# Reshaping a nanobody interface on 2-dehydro-3-deoxy-6-phosphogalactonate aldolase

The target, an aldolase from Gammaproteobacteria: MNKLFSQYLQQNPIIAILRGIQPQNCLAISQILYDLGIRIIEVPLNSPNPFISIQRLADTFQHKAIIGAGTVLTDQQVEQVYQAGGKIIIAPNLDLQVGIAAKQRQMLWLPGVFTPSEAFLALNHGADALKIFPAEAISPQTIKAWRTVLPVTSKLIAVGGINHHNIHLYLTYCDGIGIGNGLFNVGDDTATVLNKTKSILQTIN

The starting nanobody (VHH): EVQLVESGGGLVQAGGSLRLSCVASGITISSETLAWYRQPPGNERDWVATIIDEETFYADSVKGRFTVSRDNAKNTLYLQMNSLEPEDTATYYCWDEKKKIWGQGTLVTVSS

Residues are numbered sequentially along each chain, not by an antibody scheme. The site was mostly helical, taking in target residues from Gln24 to Asp35, from Arg56 to Lys64, and from a loop at Gly187 to Lys198. The binder met it with CDR2, CDR3 and part of its framework, where Trp47 lay against the target's Leu27, Ala28 and Gln31. Binder Glu44 and Asp60 formed salt bridges with target Arg56 and Lys64.

All structures and binding effects here came from computation, not experiment. Each step was made on the best design up to that point, the current lead.

## CDR2 and the patch around target Leu194

Given Ile52Lys, the first variant was expected to fall far short of the current lead, the starting design, in binding the target. Binder Ile52 had rested against the target's Thr190, Ala191 and Leu194. With lysine, no reliable bound arrangement emerged, perhaps because a long, charged side chain suited this largely nonpolar spot poorly.

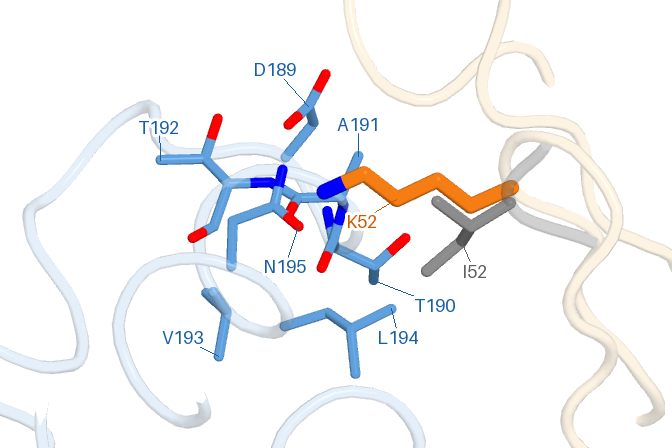
Ile52Lys laid onto the lead's pose near target Thr190, Ala191 and Leu194, with the old side chain gray, the new one orange and target residues blue. Each close-up shows one of several predicted models, with close polar atoms joined by dashes; the description keeps to bonds found in a majority of the models.

The Phe57Ser variant looked like a much worse binder than the current lead in the prediction. The ring of binder Phe57 had covered target Ile32 and Leu194. A small, polar serine presumably left those greasy side chains exposed, and the binder's placement became uncertain.

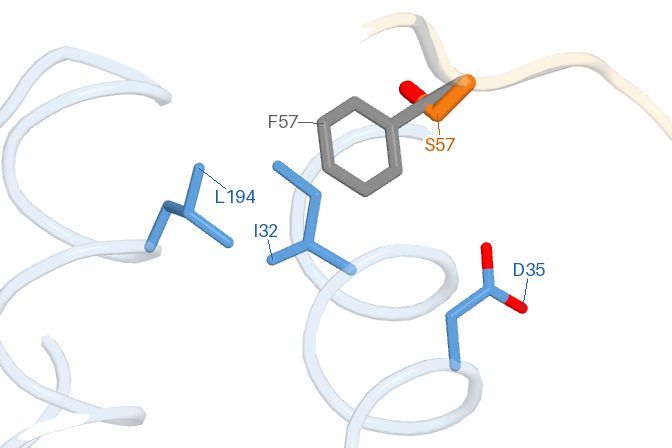
Phe57Ser overlaid on the lead's pose, with target Ile32, Asp35 and Leu194.

The predicted effect of Phe57Leu on target engagement was a large reduction. Leucine kept the hydrophobic character, yet gave no dependable complex. Covering target Ile32 and Leu194 seemed to take the reach or flat face of a ring as well.

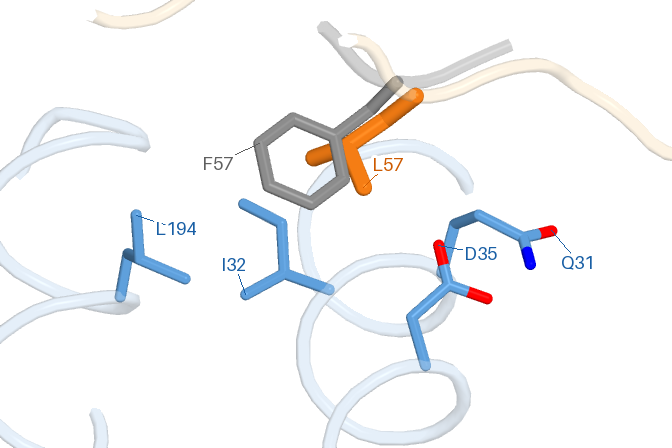
Phe57Leu beside target Gln31, Ile32, Asp35 and Leu194.

## CDR3 at target Asp189 and Thr190

With Glu97Pro, the complex was predicted to form far less readily. Binder Glu97 had leaned on target Asp189 and Thr190, hydrogen bonding to both the backbone and side chain of Thr190. Proline removed the charge clash with Asp189, but its side chain cannot hydrogen bond and it constrains the backbone. Either could explain why no settled pose was found.

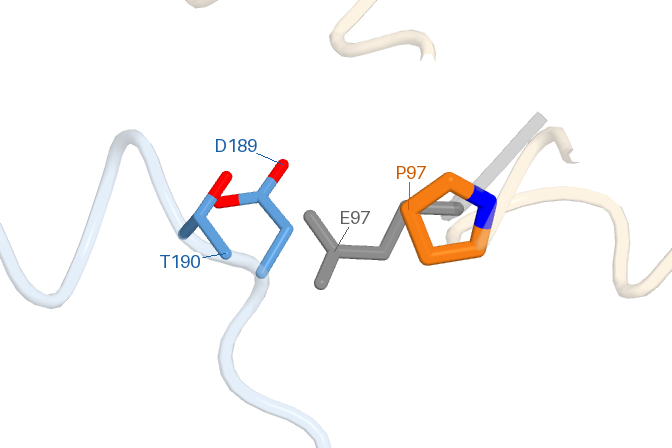
Glu97Pro superimposed on the lead's pose at target Asp189 and Thr190.

## Binder positions 57 and 52 in CDR2

The binder bearing Phe57Ala underperformed the current lead by a wide computed margin, with no trustworthy pose. A methyl group could hardly span target Ile32 and Leu194 as the ring had. Since alanine is nonpolar, lost bulk looked like a problem in its own right.

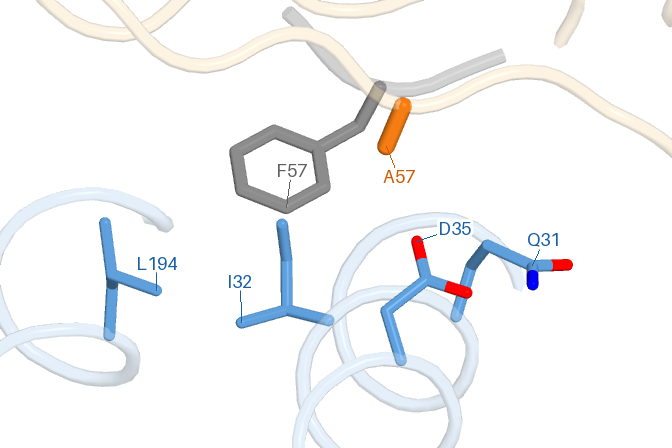
Phe57Ala near target Gln31, Ile32, Asp35 and Leu194.

Ile52His was expected to lower affinity for the target sharply, and the binding position was left unresolved. Histidine put a flat, polar ring where a branched hydrocarbon had met target Thr190, Ala191 and Leu194, probably a mismatch in both shape and polarity.

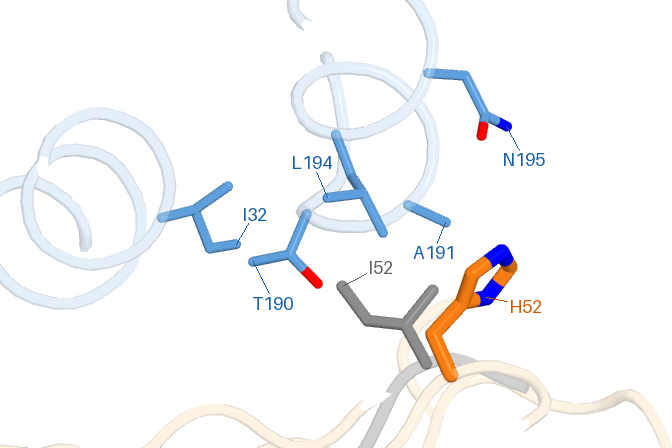
Ile52His among target Ile32, Thr190, Ala191 and Leu194.

## CDR1, CDR2 and CDR3 around target Thr190

Given Ser31Lys + Glu97Asp, the variant was expected to far surpass the current lead in binding the target. Binder position 31 made no lasting contact as either serine or lysine. Asp97 kept the glutamate's packing, its hydrogen bonds to target Thr190 and even its closeness to the negative Asp189. The contacts therefore did not explain the gain, and neither replacement was tested alone. Both were carried forward in the new lead.

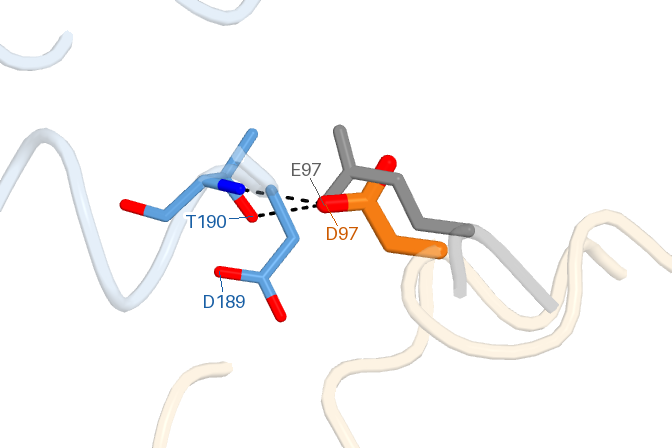
Glu97Asp next to target Asp189 and Thr190.

The Ile52Thr variant looked like a far weaker binder than the current lead when modelled. Threonine is branched like isoleucine, but smaller and more polar. It likely offered too little nonpolar surface to target Thr190, Ala191 and Leu194, and no convincing complex resulted.

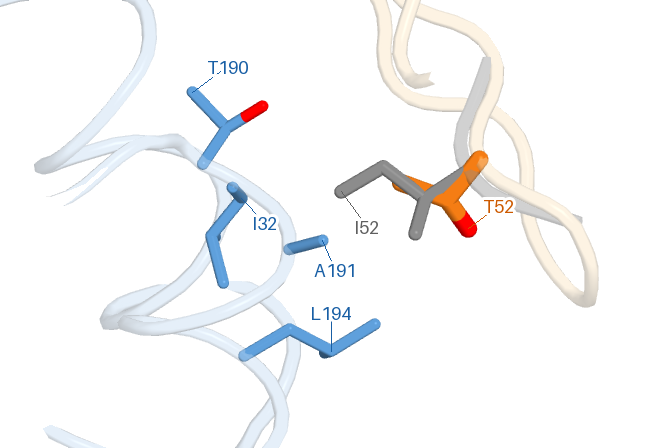
Ile52Thr placed on the lead's pose, with target Ile32, Thr190, Ala191 and Leu194.

Predicted target engagement dropped steeply with Asp97His, and the pose became unreliable. Removing the negative charge beside target Asp189 might have seemed helpful, but the bulkier ring probably could not reproduce the carboxylate's hydrogen bonds to Thr190.

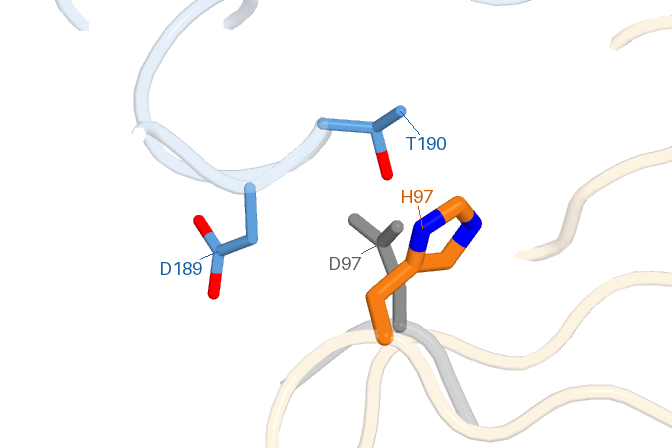
Asp97His overlaid on the lead's pose beside target Asp189 and Thr190.

## The polar contacts at target Lys198 and Thr190

With Glu55Asp, the complex was predicted to form less readily than the current lead's. Binder Glu55 had made a salt bridge with target Lys198, and Asp55 made it too. The shorter side chain may have reached less comfortably, though the contacts themselves showed no cause.

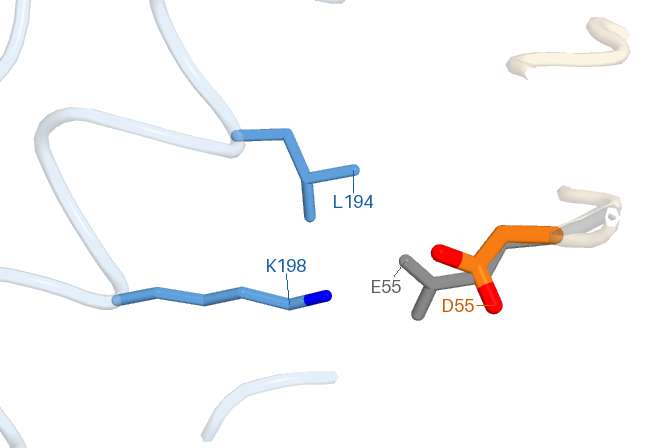
Glu55Asp near target Leu194 and Lys198.

The binder bearing Asp97Ile fell well behind the current lead in the computation, with no credible placement. Isoleucine's side chain could not take over the hydrogen bonds to target Thr190. As with proline, losing them was a plausible cause.

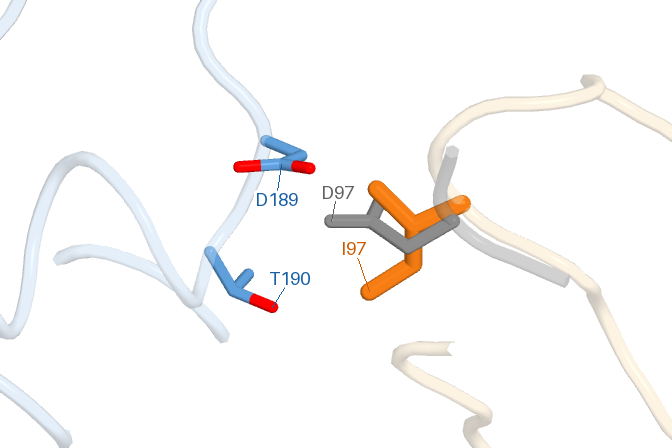
Asp97Ile superimposed on the lead's pose at target Asp189 and Thr190.

## The CDR2 face toward target Ile32

Phe57Leu, now made in the Ser31Lys + Glu97Asp background, was expected to lower affinity greatly. In this lead, the binder's ring touched target Asp35 as well as Ile32 and Leu194. Leucine again yielded no firm pose, so the apparent need for the ring held in both backgrounds.

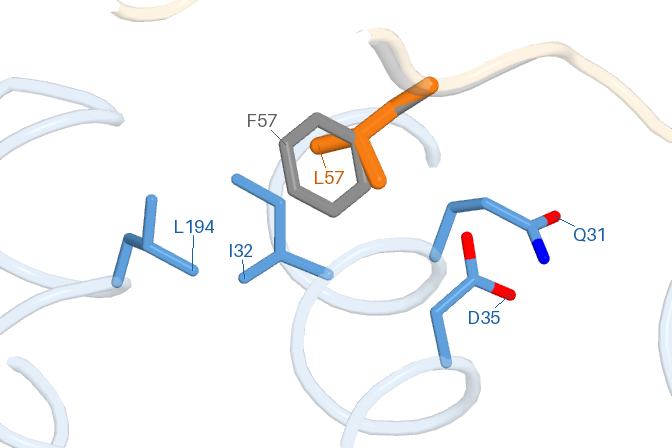
Phe57Leu laid onto the lead's pose, with target Gln31, Ile32, Asp35 and Leu194.

Given Ile52Leu + Phe57Leu, the variant was expected to bind far more weakly than the current lead. The original pair had covered target Ile32, Asp35, Thr190, Ala191 and Leu194, whereas the leucines gave no well-defined complex. Phe57Leu had been just as damaging alone, so this step said little about Leu52, except that it brought no rescue.

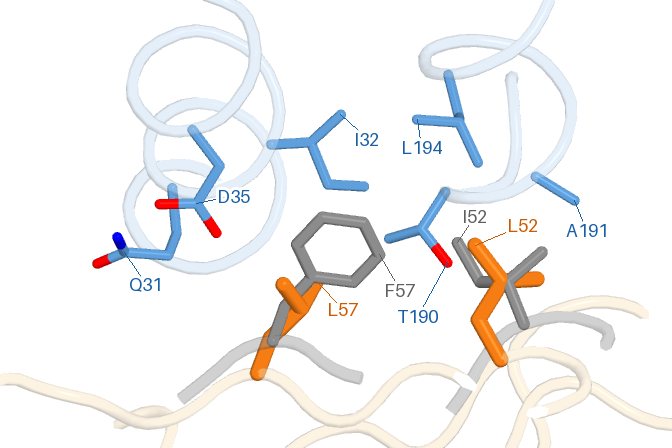
Ile52Leu + Phe57Leu facing target Ile32, Asp35, Thr190, Ala191 and Leu194.

The Thr50Trp variant looked, in the prediction, like a much poorer binder than the current lead. Binder Thr50 had only grazed target Ala28 and Thr190, which might suggest space to fill. With tryptophan the docking became uncertain, possibly because the gap was too small for an indole.

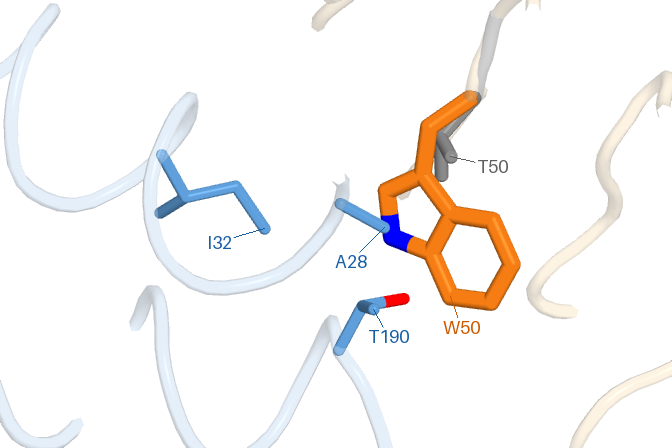
Thr50Trp placed on the lead's pose near target Ala28, Ile32 and Thr190.

## CDR3 between target Gln24 and Asp189

The computed effect of Trp95Tyr + Asp97Gln was reduced target engagement relative to the current lead. Binder Trp95 had brushed target Gln24, while Tyr95 made no persistent contact. Gln97 kept the packing and the hydrogen bonds to target Thr190, and removed the like-charge pairing with Asp189. The loss could not be assigned to either replacement. Still, this variant kept a defined pose, unlike those with proline, histidine or isoleucine at 97, suggesting that the hydrogen bonds helped seat the binder.

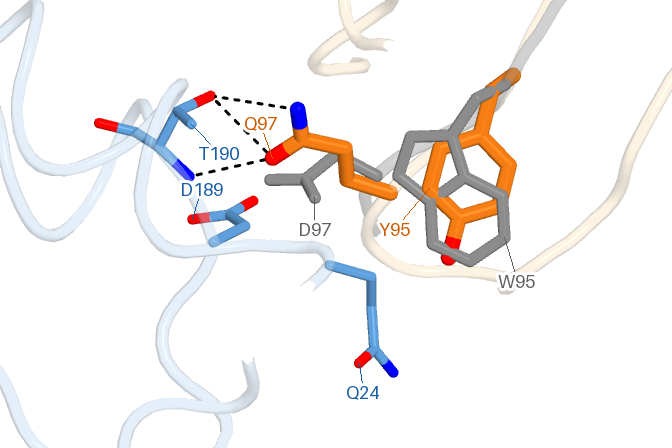
Trp95Tyr + Asp97Gln with target Gln24, Asp189 and Thr190.

## Along the target helix from Lys198 to Thr190

With Glu55Tyr, the complex was predicted to form more readily than the current lead's. The salt bridge to target Lys198 gave way to a hydrogen bond with the same lysine, and the ring gained packing against target Leu194. Together with the Asp55 result, this suggested that reach and nonpolar surface mattered more here than negative charge. Tyr55 was kept in the new lead.

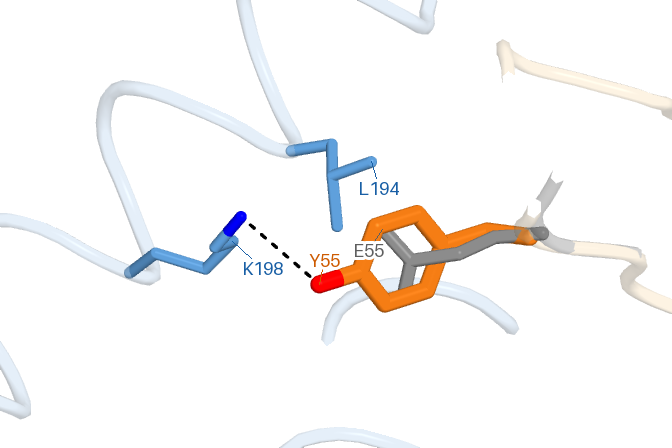
Glu55Tyr beside target Leu194 and Lys198.

The binder bearing Thr33Ser outperformed the current lead in predicted binding. In CDR1, Thr33 had sat against target Ala191, whereas Ser33 hydrogen bonded to target Thr190. Dropping the methyl group may have freed the hydroxyl to turn toward that partner. This replacement was also kept.

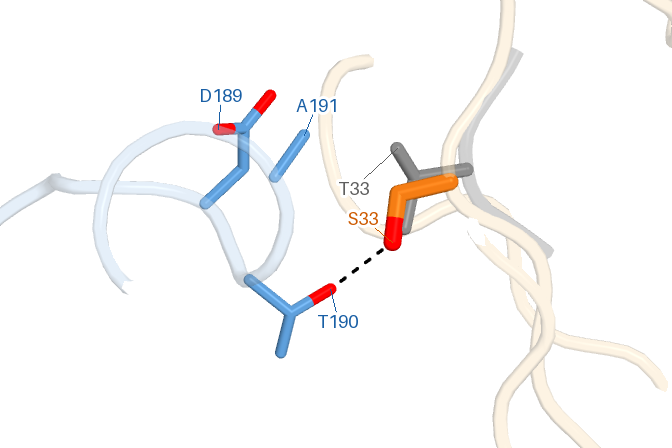
Thr33Ser near target Asp189, Thr190 and Ala191.

## What the target wants from a binder

The best design overall carried Ser31Lys + Thr33Ser + Glu55Tyr + Glu97Asp. It was predicted to bind far better than the start, with a confidently modelled interface.

Its sequence: EVQLVESGGGLVQAGGSLRLSCVASGITISKESLAWYRQPPGNERDWVATIIDEYTFYADSVKGRFTVSRDNAKNTLYLQMNSLEPEDTATYYCWDDKKKIWGQGTLVTVSS

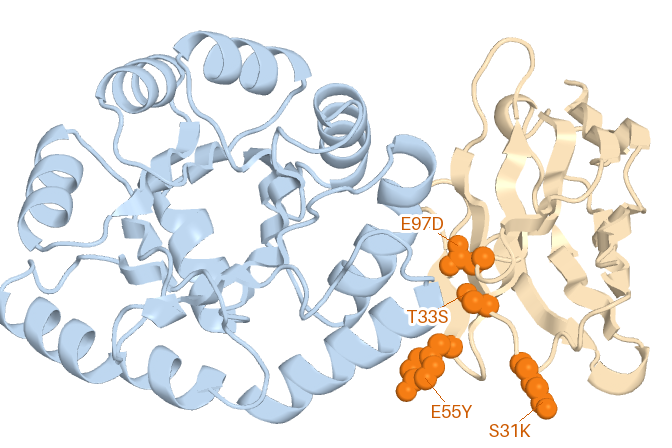
The whole final complex, with the target pale blue, the binder pale orange and the side chains that differ from the start as orange spheres.

The predictions favored a closely fitted hydrophobic center in CDR2: Ile52 against target Thr190, Ala191 and Leu194, and Phe57 against target Ile32 and Asp35. Beside them, they favored Tyr55, a ring with a polar tip that both covered target Leu194 and hydrogen bonded to Lys198.

At target Thr190, they favored small hydrogen-bonding side chains, namely binder Ser33 and Asp97, although the aspartate's advantage was seen only together with Lys31. Binder Lys98 packed against target Asp189. Framework Trp47 and the salt bridges from Glu44 and Asp60 persisted in the final complex, but were never varied.

The predictions argued against polar or charged residues at binder position 52, smaller nonaromatic ones at 57, tryptophan at 50 and aspartate at 55. At 97, they favored keeping the hydrogen bonds to target Thr190, even at the price of a like charge beside Asp189.